# Side-chain changes in a minibinder for a bacterial transporter

The target was a bacterial transporter, possibly a single domain of it.

Target sequence: MGDFSAFLIHHSSLNMDPLHGVKLETIVTELVEEFGFERLGKLIPINCFISNPSIKSSLTFLRKTPWARTKVEELYINRIVNIRNSE

Starting binder sequence: DDILEELKRILKEQLERLKNGGGENDSEQQKKIKALIKEVIPVLKEEVKDDEDEVDTLDNLENLVDEDDPDVIAIILQTLIDILEEVIKEQEN

Backbone model:
Amino acid sequence: MGDFSAFLIHHSSLNMDPLHGVKLETIVTELVEEFGFERLGKLIPINCFISNPSIKSSLTFLRKTPWARTKVEELYINRIVNIRNSE
Amino acid sequence: DDILEELKRILKEQLERLKNGGGENDSEQQKKIKALIKEVIPVLKEEVKDDEDEVDTLDNLENLVDEDDPDVIAIILQTLIDILEEVIKEQEN
């Protein structure tokens, strides 16, 4: 009964193929348009989303900070999958 | 003895306990987690002091824990774990 595939992306490692060719600027811009910086900062509490937020400062931080970039990219993938299913 | 590795293990254990909901309204556990967060943040700030944005992020996490929201605490724990794993990895090489 412990089927882990129901909520997680399959047995294969996290698949980032939906991001192939997608620039980080596009990812951040779309997340900000969808959630706003306020909600984004609650989901991913990094300074560039909370204090004087801007797309430019966010890109600067995310490009140099792999752990933060990964969290942002995972949110974007989750948004694509879940928003289409959540009516 | 690597203190950072020990902090990482403790943080992961607290996050798992929080996710499992092993005690609704467990204010004693939340007080311990908040105290742990406040002890870890200065350690990480020193480790990343050359990165102004990471220092600011850690300051924001400290302010968020004061809001006393369990869902926020879980997000803070995961964020601290992610930063700590990166710091440990850099020290090993």

All structures and effects described here were predicted by a model, and none was checked in the laboratory.

## Binder helix 3 and the loops

Round 1 changed binder threonine 57 to asparagine, which was computed to be unfavorable. From helix 3, Thr57 had rested against target Ile46 and hydrogen-bonded to the backbone of target Asn47. Asparagine can also form hydrogen bonds, but the variant could not be placed reliably on the target, so its contacts were unknown.

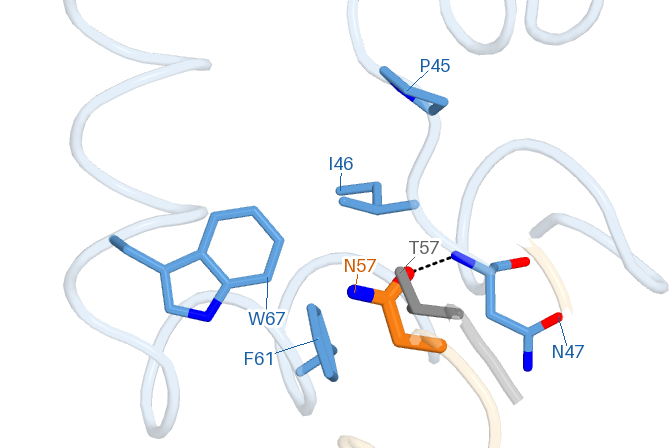
Binder threonine 57 to asparagine is shown near target Ile46 and Asn47, with the old side chain gray, the new one orange and target residues blue. Each close-up shows one of several predicted models, with close polar atoms joined by dashes; only those that persist from model to model count as bonds in the text.

Round 2 paired threonine 57 to asparagine with aspartate 71 to glutamate, and the pair was predicted to be harmful. Binder Asp71, in helix 4, had made no consistent target contact. The binding geometry was again uncertain, and the starting sequence remained the working design.

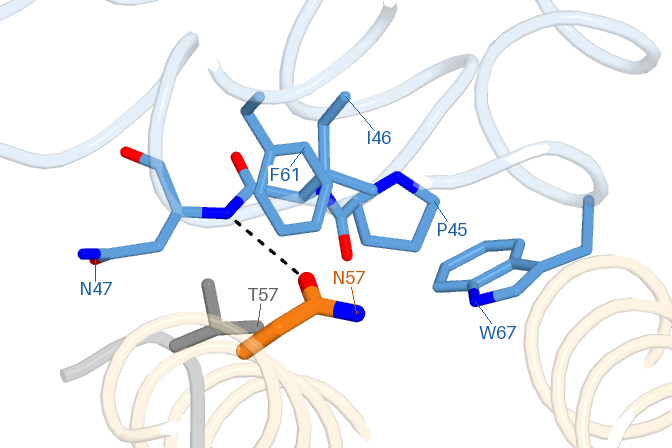
Binder threonine 57 to asparagine is shown with target Pro45, Ile46 and Asn47.

In round 3, aspartate 53 to asparagine with leucine 61 to isoleucine was computed to be unfavorable. Both binder positions lay in helix 3, where Asp53 had touched target Phe61 and formed a salt bridge with target Lys64, and Leu61 had leaned on target Pro45. Lost charge or altered branching could have been responsible, but no dependable complex emerged to distinguish them.

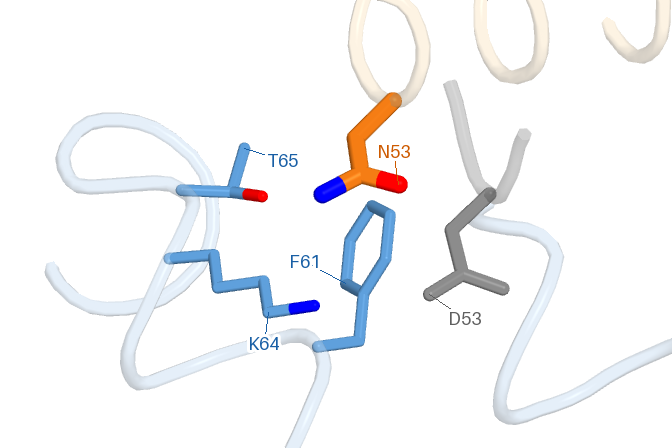
Binder aspartate 53 to asparagine is shown beside target Phe61, Lys64 and Thr65.

Round 4 combined glutamate 54 to glutamine with leucine 61 to lysine, with an effect predicted to be harmful. Binder Glu54, in helix 3, had contacted target Phe61 and hydrogen-bonded to target Trp67. Glutamine removed its charge, while lysine brought a charge to the nonpolar contact with target Pro45. The latter seemed a poor chemical match, although the variant's placement was unresolved.

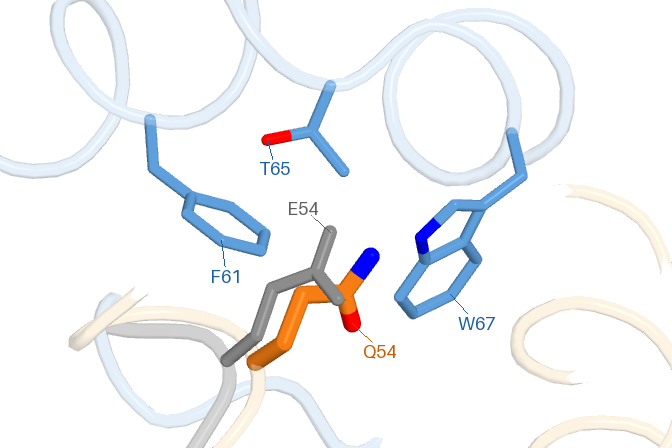
Binder glutamate 54 to glutamine is overlaid on the earlier pose near target Phe61, Thr65 and Trp67.

Glycine 23 to leucine, in round 5, was predicted to be harmless but brought no gain, and it was not kept. This binder loop position had no regular contact with the target, which fitted a neutral result, though the variant's position on the target was uncertain.

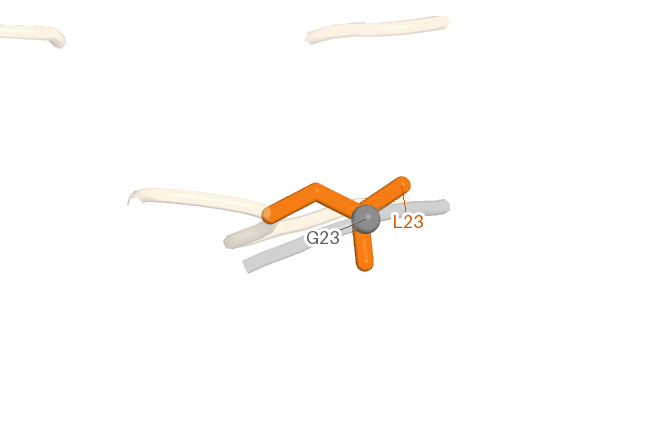
Binder glycine 23 to leucine is overlaid on the earlier pose, with no target residue near enough to draw.

Round 6 introduced aspartate 51 to lysine and threonine 57 to serine, together computed to be unfavorable. Binder Asp51, in the loop before helix 3, had formed a salt bridge with target Lys64, which a lysine might instead repel. Serine kept the hydroxyl of binder Thr57 but lacked its methyl group for packing on target Ile46. Without a reliable model of the complex, both explanations remained tentative.

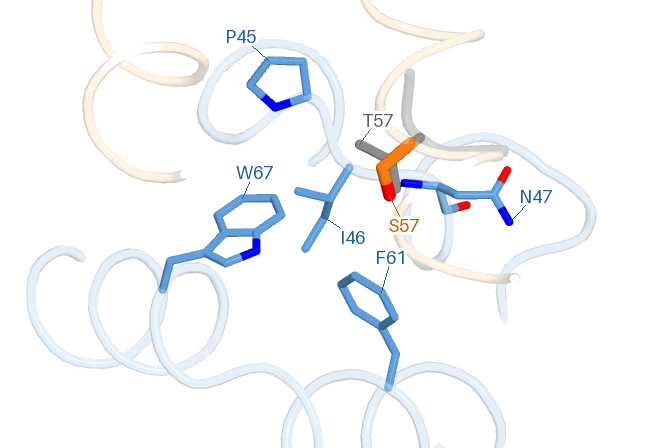
Binder threonine 57 to serine is shown near target Pro45, Ile46 and Asn47.

## Binder contacts with target Trp67, Pro45 and Asn47

Aspartate 51 to methionine and isoleucine 83 to alanine, tried together in round 7, were predicted to be harmful. Methionine could not replace the binder's salt bridge to target Lys64, and alanine offered less nonpolar surface where binder Ile83, in helix 4, had met target Trp67. Either loss might have mattered, and the new contacts could not be established.

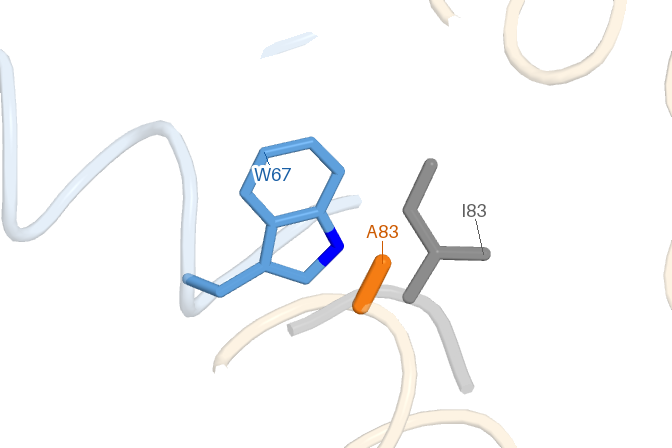
Binder isoleucine 83 to alanine is shown next to target Trp67.

In round 8, the single change of isoleucine 75 to glutamate was computed to be unfavorable. Binder Ile75, in helix 4, had lain against Pro45 in a target loop. The variant had no well-defined placement, but a carboxylate, which is costly to remove from water, was probably ill suited to the nonpolar proline ring.

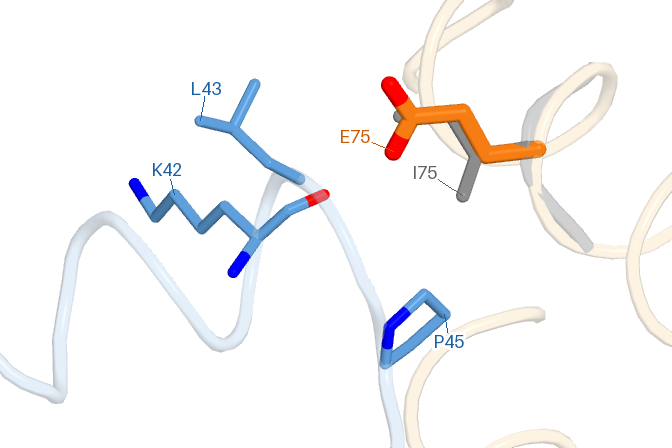
Binder isoleucine 75 to glutamate is overlaid on the earlier pose near target Lys42, Leu43 and Pro45.

Round 9 changed aspartate 56 to serine and asparagine 60 to aspartate, a combination predicted to be harmful. In binder helix 3, Asp56 had packed against target Asn47, while Asn60 had hydrogen-bonded to that residue and touched target Ile50. Serine was shorter, and aspartate lacked the amide's hydrogen-bond donor, so either could have disturbed this patch. The resulting geometry was unclear, and the working design was still the starting sequence.

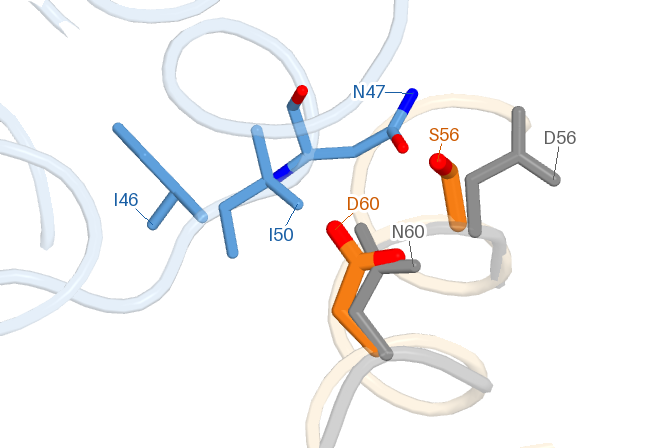
Binder aspartate 56 to serine and asparagine 60 to aspartate are overlaid on the earlier pose near target Ile46, Asn47 and Ile50.

## Binder helix 4 and neighboring helices

In round 10, aspartate 71 to glutamate with glutamate 86 to tyrosine was computed to be strongly favorable, and the variant became the working design. Binder Glu86, in helix 4, had only grazed target Pro66 and Trp67, whereas Tyr86 packed against both. An aromatic ring suits the faces of proline and tryptophan, and binder position 71 still had no persistent target contact. Tyrosine was therefore the likelier cause, although it was not tested alone. Elsewhere, binder Asp82 shifted its packing from target Trp67 to Lys71, and binder Asn60 left target Ile50.

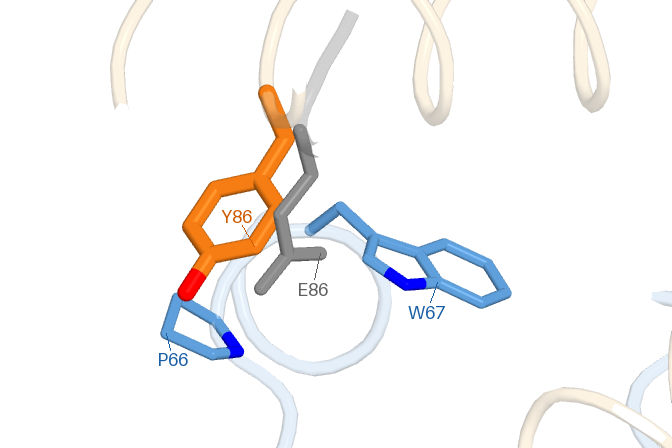
Binder glutamate 86 to tyrosine is shown with target Pro66 and Trp67.

Round 11 tried aspartate 82 to lysine with isoleucine 83 to aspartate, and the pair was predicted to be very harmful. Binder Asp82, in helix 4, had packed against target Lys71 and formed a salt bridge with it, while binder Ile83 had rested on target Trp67. No trustworthy complex was obtained. Placing like charges together and a carboxylate against an aromatic ring could both have contributed.

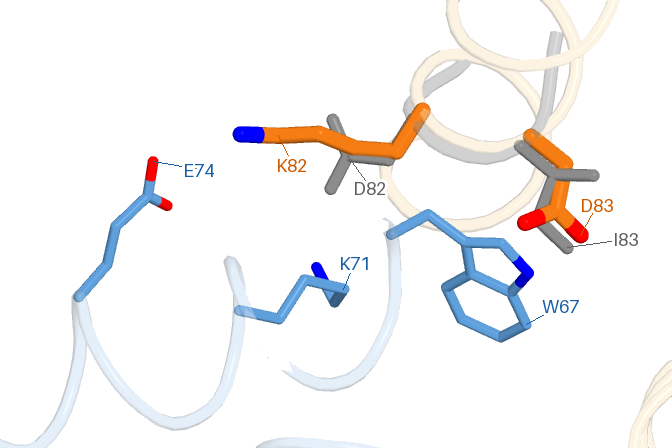
Binder aspartate 82 to lysine and isoleucine 83 to aspartate are overlaid on the earlier pose near target Trp67, Lys71 and Glu74.

Valine 48 to leucine with threonine 57 to asparagine, in round 12, was computed to be favorable, and both changes were carried forward. Binder position 48, in helix 2, had no stable target contact before or after. Binder Asn57 preserved threonine's packing on target Ile46 and its hydrogen bond to the Asn47 backbone. Binder Asp56 exchanged packing on target Asn47 for a backbone hydrogen bond, and binder Glu54 stopped packing on target Phe61 and Thr65. These contacts did not clearly explain the gain. Since Asn57 had fared poorly in rounds 1 and 2, its effect may have depended on Leu48, Tyr86 or both.

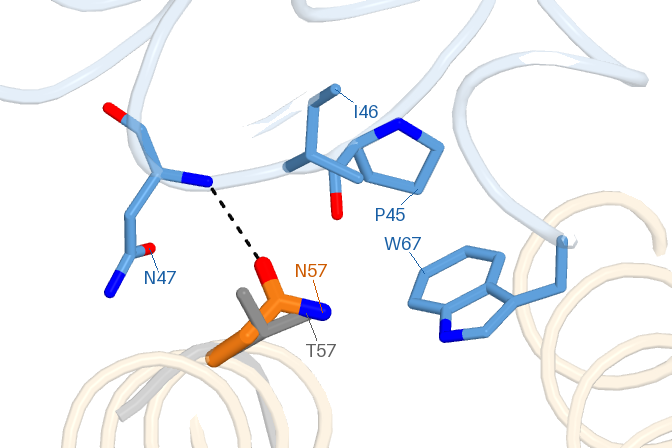
Binder threonine 57 to asparagine is shown near target Pro45, Ile46, Asn47 and Trp67, with the old binder overlaid on the new pose.

Round 13 changed only aspartate 82 to alanine, which was computed to be strongly unfavorable. In the working design, binder Asp82 had hydrogen-bonded to target His11 as well as packing and pairing with target Lys71. Alanine merely brushed target Trp67 and Lys71. Because this change stood alone, it pointed to the acidic side chain as a major support of the modelled interface.

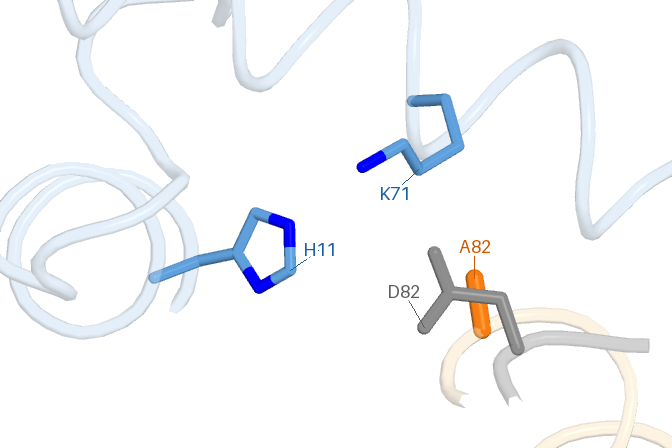
Binder aspartate 82 to alanine is shown with target His11 and Lys71.

## The binder surface facing target Asn47, Trp67 and Lys71

In round 14, glutamate 54 to threonine was predicted to be helpful and entered the working design. Like the glutamate, binder Thr54 hydrogen-bonded to target Trp67 and packed against it, so that contact did not require a charge. Nearby, binder Asn57 gained a hydrogen bond to the backbone of target Pro45 and packing against target Asn47. The shorter, neutral side chain may have let helix 3 settle more closely against the target.

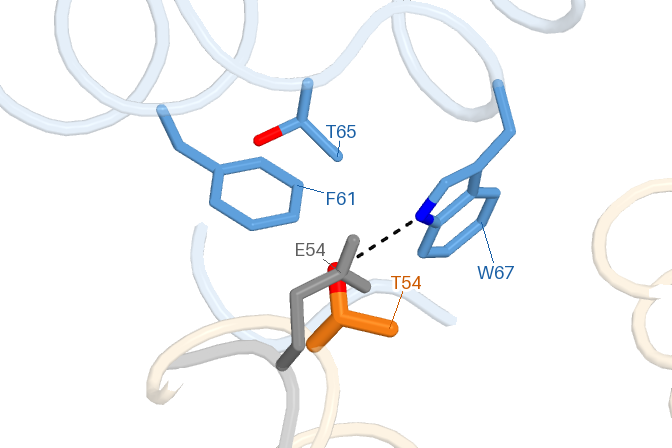
Binder glutamate 54 to threonine is shown near target Phe61, Thr65 and Trp67.

Round 15 combined asparagine 60 to isoleucine with glutamine 78 to serine and was computed to be unfavorable. Binder Ile60 touched target Asn47 but could not retain the hydrogen bond made by Asn60. Binder position 78, in helix 4, had only marginal contact with target Lys71 in either form, and binder Asn57 moved its packing from target Asn47 to Trp67. The missing hydrogen bond was a plausible cause, but the changes were not separated.

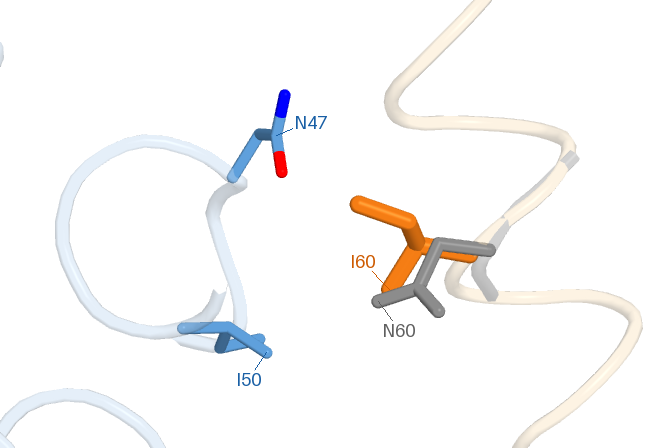
Binder asparagine 60 to isoleucine is shown near target Asn47 and Ile50, with the old binder overlaid on the new pose.

Isoleucine 75 to lysine with aspartate 82 to tyrosine, in round 16, was predicted to be very harmful. Binder Lys75 still met target Pro45 and also reached Leu43. Binder Tyr82 lay against target Thr70, Lys71 and Glu74 and hydrogen-bonded to Glu74, but the salt bridge to Lys71 was gone. The broader contact apparently did not compensate for losing that charge pair, for putting a charge beside nonpolar residues, or for both.

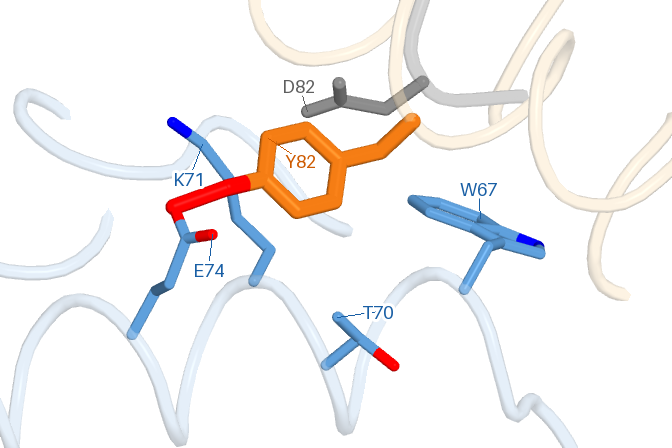
Binder aspartate 82 to tyrosine is shown among target Trp67, Thr70, Lys71 and Glu74.

In round 17, threonine 79 to methionine was predicted to be harmless, with no clear benefit, and the working design was retained. Binder Thr79, in helix 4, had packed on target Trp67, and the longer methionine also reached target Pro45, Ile46 and Lys71. The site evidently had room, but the contacts did not explain why filling it brought no gain.

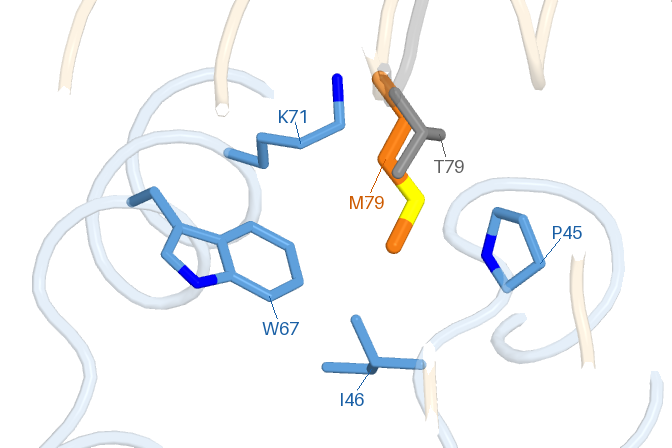
Binder threonine 79 to methionine is shown with target Pro45, Ile46, Trp67 and Lys71.

## The resulting design and the target's preferences

The best design came from round 14 and carried Leu48, Thr54, Asn57, Glu71 and Tyr86. It was computed to be far more favorable than the starting binder, and its interface was modelled with confidence.

Final binder sequence: DDILEELKRILKEQLERLKNGGGENDSEQQKKIKALIKEVIPVLKEELKDDEDTVDNLDNLENLVDEDDPEVIAIILQTLIDILEYVIKEQEN

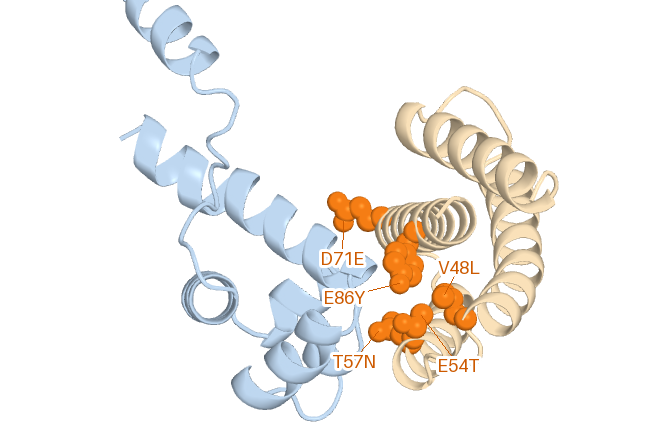
The whole final complex is shown with the target pale blue, the binder pale orange and side chains that differ from the start as orange spheres.

The predictions favored an interface carried by binder helices 3 and 4. The clearest preference was for an acidic residue at binder position 82, opposite target Lys71. Target Trp67 was best served by packing from binder Thr79 and Ile83, a small neutral hydrogen-bonding residue at 54, and an aromatic ring at 86 that also covered target Pro66, although the ring's benefit was inferred from a paired change.

Around target Pro45, the favored design kept nonpolar binder Leu61 and Ile75. Target Asn47 and the adjacent backbone took hydrogen bonds from binder positions 56, 57 and 60, with asparagine at 57 favored only alongside other changes. Binder Asp53 supplied a negative charge for target Lys64.

The predictions argued against removing or reversing the charges facing target Lys71 and, less certainly, Lys64. They also disfavored variants that placed charges at binder positions 61, 75 or 83 or gave up the amide at 60, though most of this evidence came from paired changes. Added contact alone, as with methionine at binder position 79, was not enough to improve predicted binding.